Side-chain replacements in a minibinder against an actinomycete ANTAR domain-containing protein

The starting design was a 66-residue minibinder that laid a beta sheet and a short helix against a largely helical surface of its target, an ANTAR domain-containing protein from Actinomycetes. All structures and binding effects described here were computed, not measured.

Target sequence: MSTPGGENPNQRGQPSTQDTGTTAALDELAGRLAEAARGMQKQLDPQQVLDRVVSLAVAMVPGADEATITMVRARRHVYSAAATGDLAAWFDVLQNETGQGPCLDAMWQQQTVRVDDLAADPRWPVLGPRAGERGVGSMLCLQLFVHEDTLGALDLLAHERSAFTDESEHVGLLLASHAAIAVADAQKLEHAATALANRDIIGQAKGILMERFKITADQAFDVLARVSQDANRKLHAVAEDLTRTGTLDR

Starting binder sequence: MTLDMLLEFIKDSKDVKQEENDKYIYVSVYSDSGEVEYSFRKGSKEFAGVIMTNKDGKVLMQKSYD

Modelled complex:
């Protein structure tokens, strides 16, 4: 018959494997989050940033099966700017059709919306049962403010009810906040590149007019500006047409 | 989410400021487009909230736990 570990080597000095395992799991999550942040910061195209955000949300937010970024333009046109799959994209169509949904509420209320049982939630009596029938059990929606006049939300969908936890919210908020900054920075760079290209094409057009009509650069600009105003067209578009066709026309 | 997880997530960020008071540790990440401030409880190092503001100081997103 075994003397129970009465010498108590079993009680003495056992390291806590839970502490070690928990620390290692947290370190791995932190490393994946750091890699995700670096990838988002490298993107220069705002669409590429959005696509990466939804992919990372599914990979990193506990409980997420699919993700979408839902946008609303100033006139309440709801669309999906990025989605990981057909269910997520369809959900944005449903929100647009019904005029209700947790993503819309997150954007309008400027808060996180967590839904443990979408089909039974009284907040969305039309949308909820329909989404549940298609297999959306629970959701987590986080405001993602991409531009001053455009509202957006990062939306996480799960097939199971009650799939999202406090950790899901915390990781989601981290991703949403960094994604919003990364998209804004990418849009700033894209706008600067467009402005530079426009200045270049206008300069080319001025050169053509200077040589053709033997006028100064200022006079050539005035000609382009006059044509732009008379035709109600953007100056760079007039300049581009001249550069392409050799004609100053409507 | 803990302070250490955030610090690893932002370790390559260029413009970060950390402050603290008796109860909270605040980590702010700045960019040309605005800032995000994260808060953590000092003892437990657990996440307590986030505030995102644009360059004009308008709050774009906010969540607190407590």
């Amino acid at each position: 018959m075994s003397t129970p570990g009465g010498e108590n080597p079993n009680q003495r000095g056992q390291p806590s494997t839970q502490d070690t395992g928990t620390t290692a799991a947290l370190d791995e999550l932190a490393g994946r989050l750091a890699e995700a942040a670096r990838g988002m910061q490298k993107q220069l195209d705002p669409q590429q940033v959005l696509d990466r955000v939804v992919s990372l949300a599914v990979a990193m937010v506990p409980g997420a099966d699919e993700a979408t970024i839902t946008m609303v333009r100033a006139r309440r046109h709801v669309y999906s700017a990025a989605a990981t799959g057909d269910l997520a994209a369809w959900f944005d169509v449903l929100q647009n059709e019904t005029g209700q949904g947790p993503c819309l509420d997150a954007m309008w209320q400027q808060q996180t919306v967590r839904v443990d049982d979408l089909a039974a939630d009284p907040r969305w009596p039309v949308l909820g049962p329909r989404a549940g029938e298609r297999g959306v059990g629970s959701m987590l929606c986080l405001q993602l403010f991409v531009h001053e006049d455009t509202l957006g939300a990062l939306d996480l969908l799960a097939h199971e009810r009650s799939a999202f936890t406090d950790e899901s919210e915390h990781v989601g908020l981290l991703l949403a906040s960094h994604a919003a900054i990364a998209v804004a920075d990418a849009q700033k760079l894209e706008h600067a590149a467009t402005a530079l290209a426009n200045r270049d094409i206008i300069g080319q057009a001025k050169g053509i007019l200077m040589e053709r009509f033997k006028i100064t650069a200022d006079q050539a600009f005035d000609v382009l500006a006059r044509v732009s105003q008379d035709a109600n067209r953007k100056l760079h578009a007039v300049a581009e047409d001249l550069t392409r066709t050799g004609t100053l026309d409507r | 989410m803990t302070l250490d997880m955030l610090l690893e997530f932002i370790k390559d960020s260029k413009d970060v400021k950390q402050e603290e008071n008796d109860k909270y540790i605040y980590v702010s990440v700045y960019s040309d487009s605005g800032e995000v401030e994260y808060s953590f409880r000092k003892g437990s190092k657990e996440f307590a909230g986030v505030i995102m503001t644009n360059k004009d100081g308008k709050v774009l997103m906010q969540k607190s736990y407590d």

The binder's sheet ran along the target helix carrying H170, L173, L174, S177, H178 and I181. The binder's first helix reached across to target L29, A30, L33, A34 and A37, while a binder loop met target D185 and K188. Each round made replacements in the binder and compared the result with the reference, the best design up to that point.

The first round made M52L, at a strand position where methionine had rested against target S177 and A180. Predicted affinity was about maintained, and the starting design remained the reference. The pose shifted and leucine met target I181 instead, apparently trading one modest contact for another.

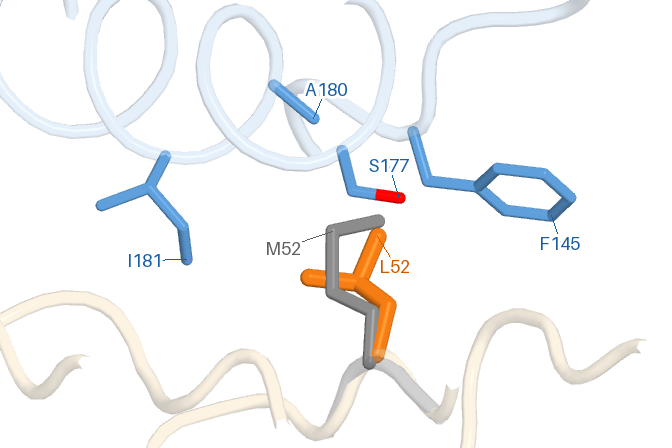
M52L near target F145, S177, A180 and I181, with the old side chain gray, the new one orange and target residues blue. These views use one predicted model apiece and draw its polar contacts as dashes; only those that persist from model to model count as bonds in the text.

Next came V36S+Y38I+L60F, all in the sheet. V36 had touched target S177 and I181, Y38 had covered target L174 and hydrogen-bonded to S177 and H178, and L60 had met target F145. Introduced into the reference, the set produced a large loss in predicted binding. The variant could not be placed reliably. Removing both a nonpolar contact and the tyrosine hydroxyl may have weakened the middle of the interface, though no replacement was isolated.

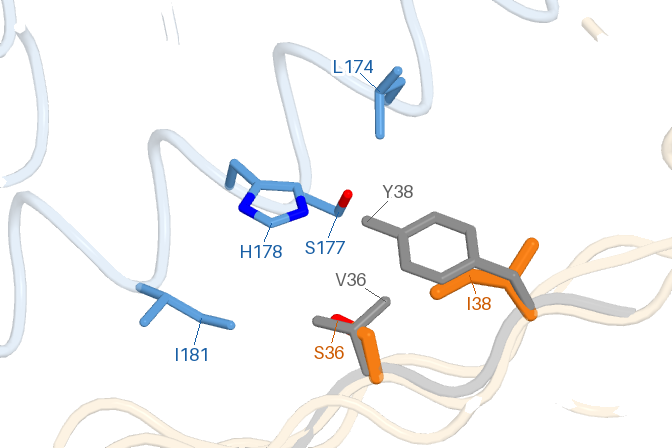
Y38I and V36S beside target L174, S177, H178 and I181.

In K11G+L60A+Y65L, loop residue K11 had sat near the like charge of target R38, L60 against target F145, and Y65 against target H170 and L173, with a hydrogen bond to E169. The combination probably impaired binding severely, according to the prediction. Its position on the target was uncertain. Any relief of charge repulsion was presumably outweighed by smaller side chains in the last strand or by the flexibility of glycine.

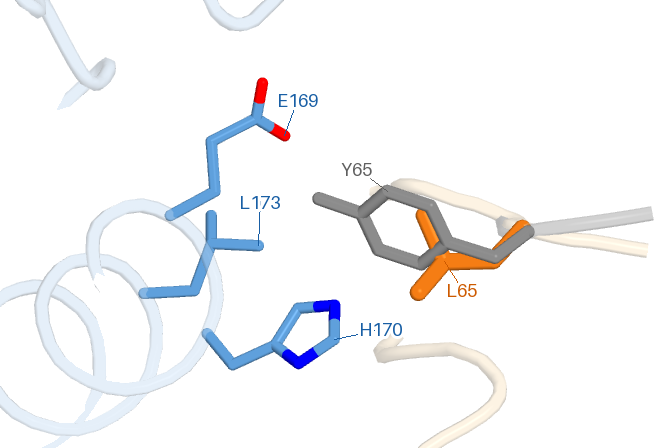
Y65L with target E169, H170 and L173.

Round four tested F9N alone. This phenylalanine in the binder's first helix had nestled among target L33, A37, L174 and H178. Computed affinity worsened sharply, and no dependable arrangement emerged. A small polar amide was likely a poor occupant for such a nonpolar site.

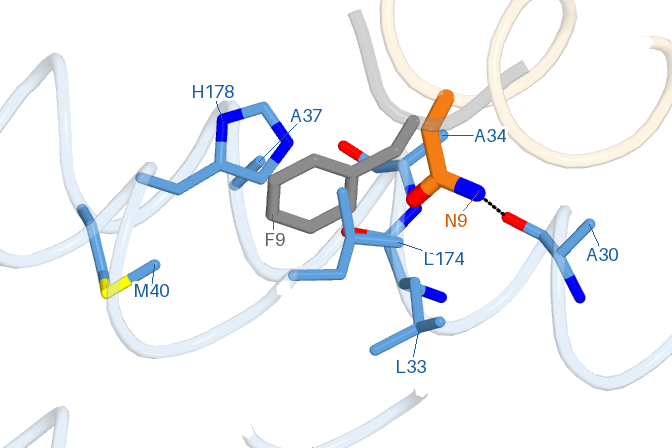
F9N among target L33, A37, L174 and H178.

D32A+Y38L+F47V altered the loop aspartate that formed a salt bridge with target K188, the tyrosine at target L174, S177 and H178, and a loop phenylalanine lying on target H170. Together they produced a large predicted loss, leaving the binding mode unresolved. A charge and both aromatic rings went at once, so the cost could not be divided among them.

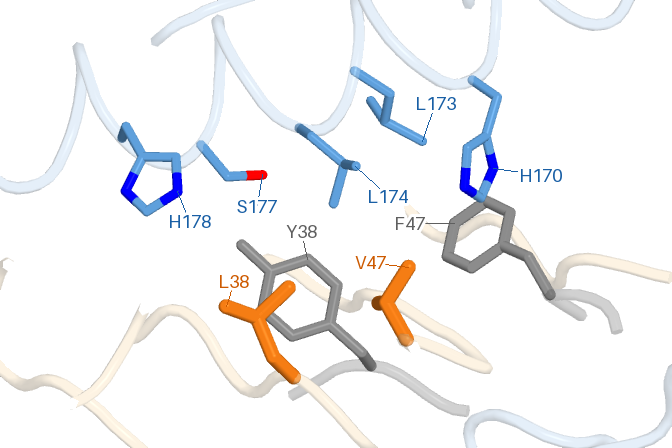
Y38L and F47V along target H170, L174, S177 and H178.

F9M+V29L+S31M returned to the phenylalanine between target L33 and L174 and added changes in the second strand, where V29 had no steady target contact and S31 only grazed target I181 and D185. Modelled binding was much impaired, with no trustworthy pose. Methionine kept position 9 nonpolar, but it may have fitted poorly, or the larger strand residues may have crowded the interface.

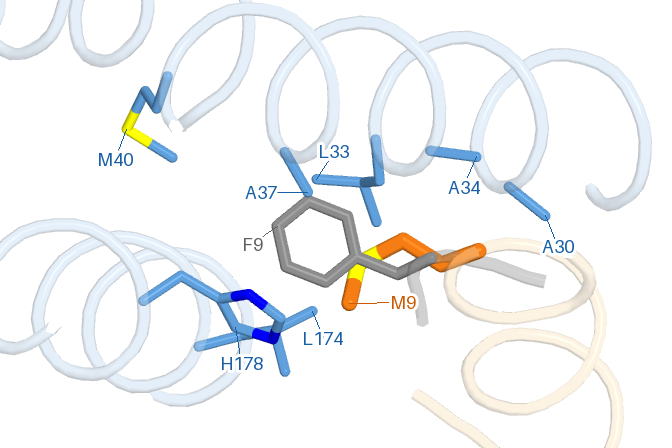
F9M facing target L33, A37, L174 and H178.

The seventh round was M1L+F47Y+K63F. M1 had contacted target H170 and L174 and made a backbone hydrogen bond to E167, while F47 lay on target H170 and K63 on target L173. Predicted affinity fell steeply, and the complex was poorly defined. Keeping a ring at position 47 was not enough in this combination, and the earlier contacts did not reveal why.

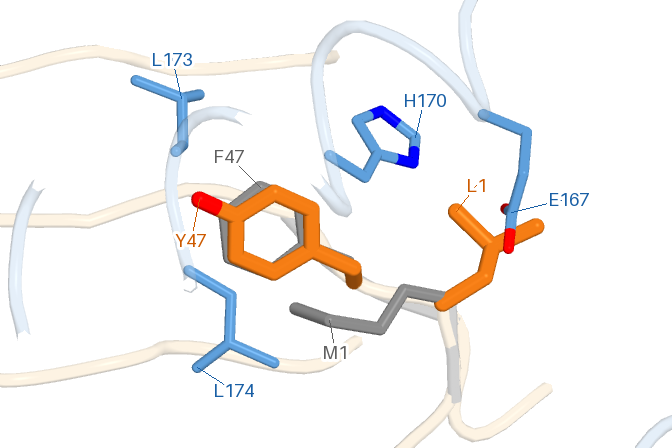
M1L and F47Y near target E167, H170, L173 and L174.

F47L then changed only the ring lying on target H170. Introduced into the reference, it caused a large loss in computed binding, and the binder found no convincing placement. Since leucine is also hydrophobic, the likely requirement was phenylalanine's size and flat shape against the histidine.

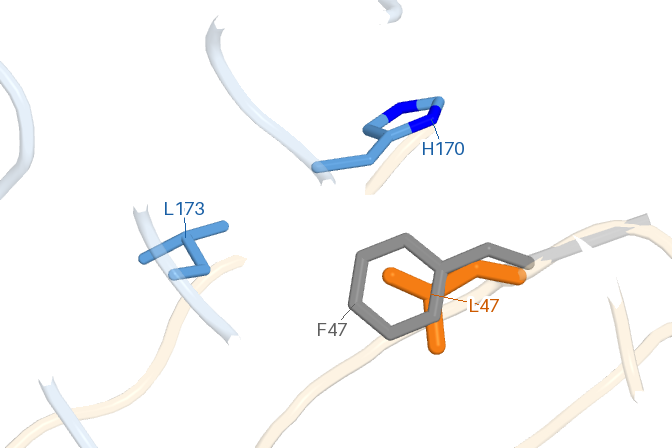
F47L next to target H170 and L173.

D32E+K63H+Y65S lengthened the acid paired with target K188, replaced the lysine on target L173, and shortened the tyrosine at target E169, H170 and L173. The prediction was that this probably impaired binding, though less than the preceding losses. The pose was again uncertain. Reduced cover over target L173 was one plausible cause.

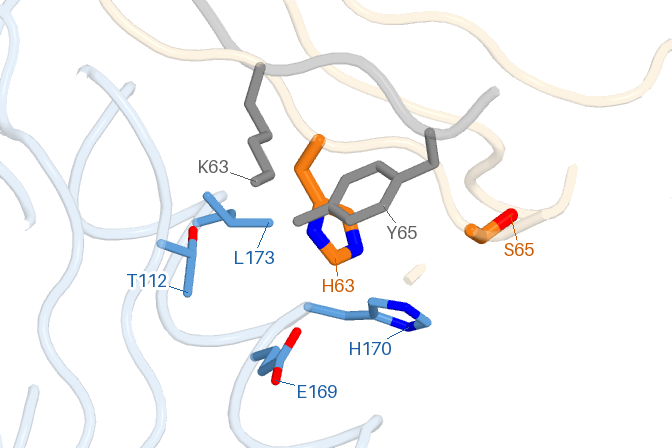
K63H and Y65S by target E169, H170 and L173.

Round ten tried V36I, at the strand valine touching target S177 and I181. Predicted affinity improved, and this variant became the reference. Isoleucine kept those partners and also reached target H178, while the pose shifted and binder L60 lost its contact with target F145. The extra carbon probably filled space along the target helix while preserving the beta-branched shape that suits a strand.

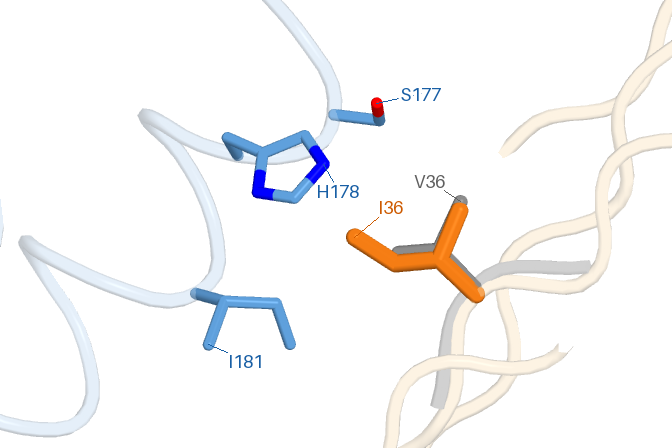
V36I against target S177, H178 and I181.

F9S+D32E+K63S followed. F9 still sat among target L33, A37, L174 and H178, D32 now only brushed target D185 and K188, and K63 lay on target L173. Added to the new reference, the set produced a large predicted loss and no settled complex. The result was consistent with F9N, again putting a small polar group in a nonpolar site, although the other replacements could have contributed.

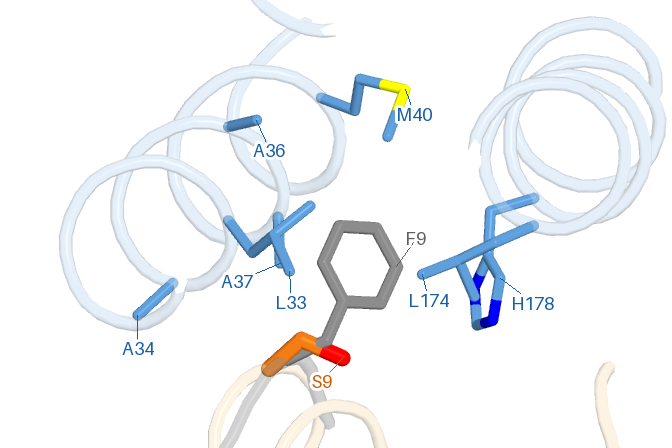
F9S amid target L33, A37, L174 and H178.

F9L+F47L+L60I changed that same helix phenylalanine, the loop ring now spanning target H170 and L173, and a leucine in marginal contact with target Q143 and V146. It probably impaired binding greatly, as modelled, and gave no reliable pose. Because F47L had been damaging by itself, this round said little about the other replacements.

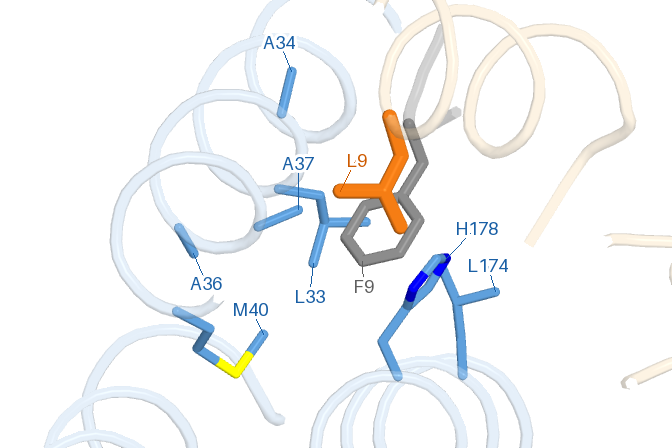
F9L with target L33, A37, L174 and H178.

Round thirteen made K58R, in a loop that just skimmed target V146. Computed affinity was essentially maintained, and the V36I design stayed the reference. The pose shifted and arginine held no steady target contact, suggesting that this peripheral position contributed little with either basic residue.

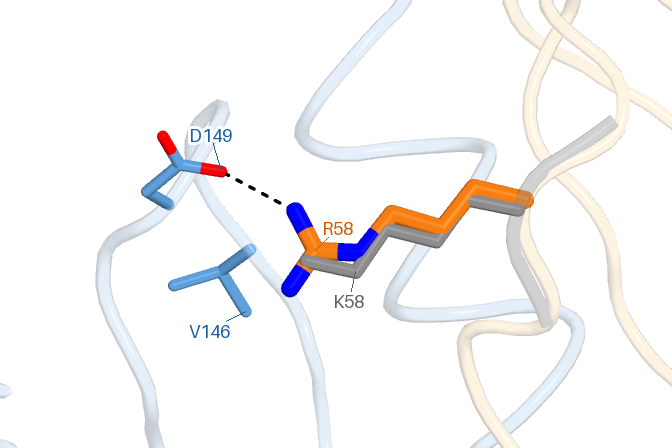
K58R near target V146 and D149.

F9L+S28T+D32P combined a change to the ring at target L33, A37, L174 and H178 with changes at S28, a strand residue with no steady target contact, and D32, at the fringe of target D185 and K188. The combination produced a gain in predicted binding and was carried forward as the reference.

The pose shifted. Binder L9 now lay against target R52, L56 and H178, and binder M5 gained target L56, M60 and V171. In exchange, binder M1 lost its hydrogen bond to target E167 and its contact with L174, and binder I36 lost target H178. T28 still had no steady contact, and P32 remained marginal. Leucine may have let the binder's helix settle on a different nonpolar patch, while threonine favored the strand and proline stiffened the loop, but none could be credited alone.

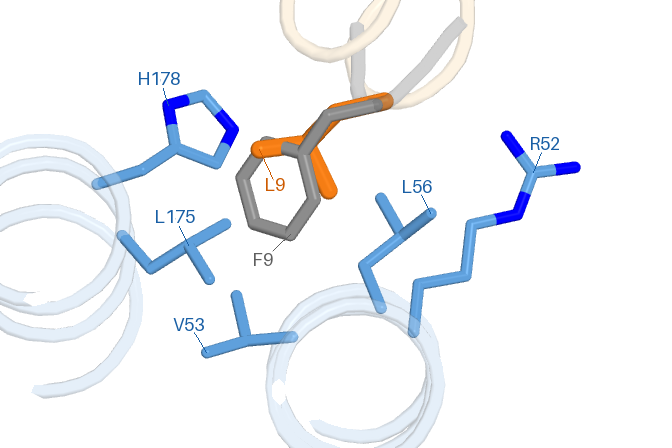
F9L beside target R52, V53, L56, L175 and H178.

In D12E+E35S+F47L, loop residue D12 had formed a salt bridge with target R52, strand residue E35 had scarcely reached target I181, and F47 had covered target H170, L173 and L174. The set probably impaired binding badly, by the prediction. In a shifted pose, E12 kept the salt bridge and S35 stayed marginal, but L47 retained only target L174, and binder Y38 lost target S177. New salt bridges from binder E19 and K23 to target R12 and E7 did not compensate. Loss of the ring was again the likeliest cause.

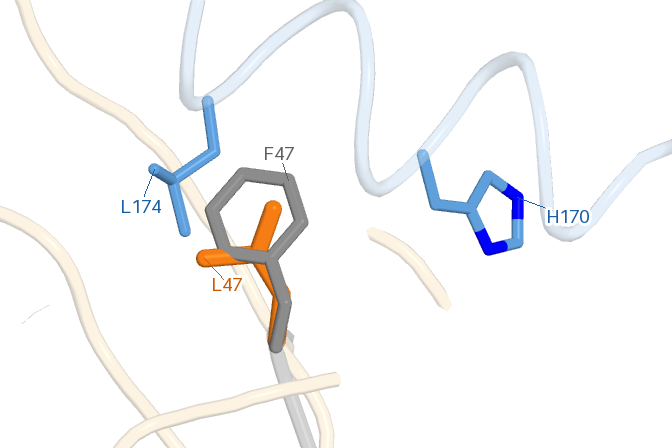
F47L alongside target H170 and L174.

Round sixteen tested M5F, where the helix methionine was lodged among target L56, M60, V171, L174 and L175. Predicted affinity worsened greatly. Phenylalanine touched only target M60 and L174, and the pose moved. Binder L9 came off target R52 and L56, and binder Y38 lost a hydrogen bond to the target's L174 backbone, although binder M1 gained contacts around target E167, H170 and V171. The rigid ring probably could not follow a recess that flexible methionine had filled.

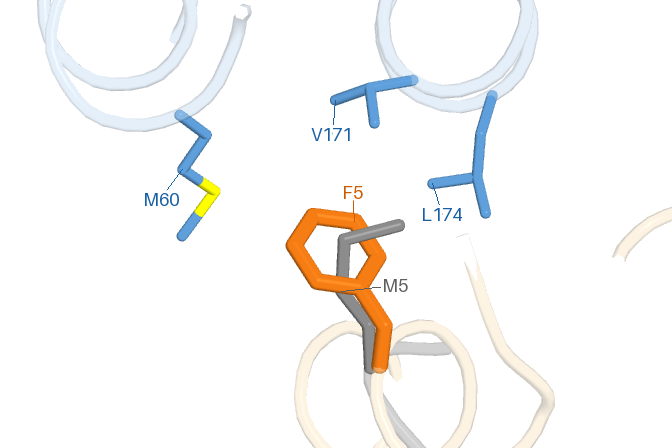
M5F with target M60, V171 and L174.

S33N replaced a loop serine that touched target A184 and hydrogen-bonded to both the side chain and backbone of target D185. Introduced into the reference, it produced a large loss in modelled binding, and the variant could not be positioned with confidence. Asparagine can also form hydrogen bonds, but its longer amide likely did not fit the close geometry available to a hydroxyl.

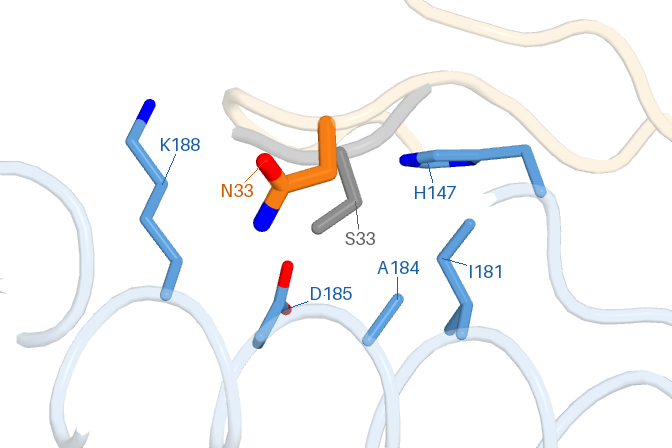
S33N near target I181, A184, D185 and K188.

M52L+N54D+M61L changed the last two strands, where M52 had touched target S177, N54 had no steady target contact, and M61 had met target F145. The combination was predicted to improve binding and became the reference. L52 contacted target F145 and I181, L61 contacted target F145 and L173, and D54 had no steady partner. Binder V29 and I36 gained target H178, and binder L9 gained a backbone hydrogen bond to target R52. Binder L6, Y38 and F47 lost contacts with target L174, S177 and L173, respectively. The leucines may have jointly enclosed target F145. M52L alone had been neutral in the starting design, so any benefit from it seemed to depend on context.

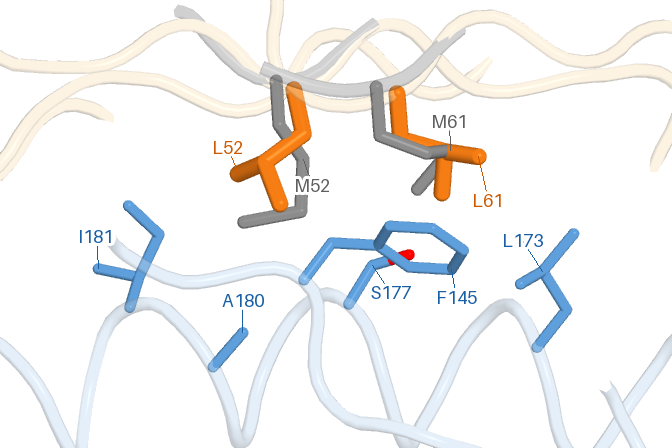
M52L and M61L around target F145, L173, S177 and I181.

That variant was the best overall, with a confidently modelled interface and far better predicted binding than the start. It carried F9L+S28T+D32P+V36I+M52L+N54D+M61L.

Final binder sequence: MTLDMLLELIKDSKDVKQEENDKYIYVTVYSPSGEIEYSFRKGSKEFAGVILTDKDGKVLLQKSYD

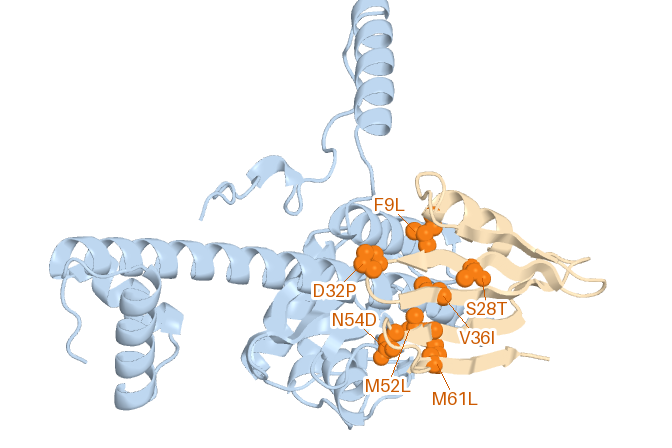
The whole final complex, with the target pale blue, the binder pale orange and side chains that differ from the start as orange spheres.

The predictions favored closely fitted nonpolar cover of the target helix from H170 to I181 and the patches beside it. Single replacements gave the firmest guidance on the binder: phenylalanine at 47 against target H170, isoleucine at 36 against target S177, H178 and I181, flexible methionine at 5 in the recess by target L56, M60 and V171, and compact serine at 33 for hydrogen bonding to target D185. Position 9 needed a nonpolar side chain, finally leucine against target V53 and L56.

Evidence from combined replacements was weaker, but favored binder leucines at 52 and 61 around target F145, tyrosine at 38 hydrogen-bonded to target H178, and tyrosine at 65 over target H170 and L173. The final model also paired binder D12 with target R52. The predictions argued against small polar residues at binder position 9, smaller aliphatic residues at 47, a rigid ring at 5 and a longer amide at 33.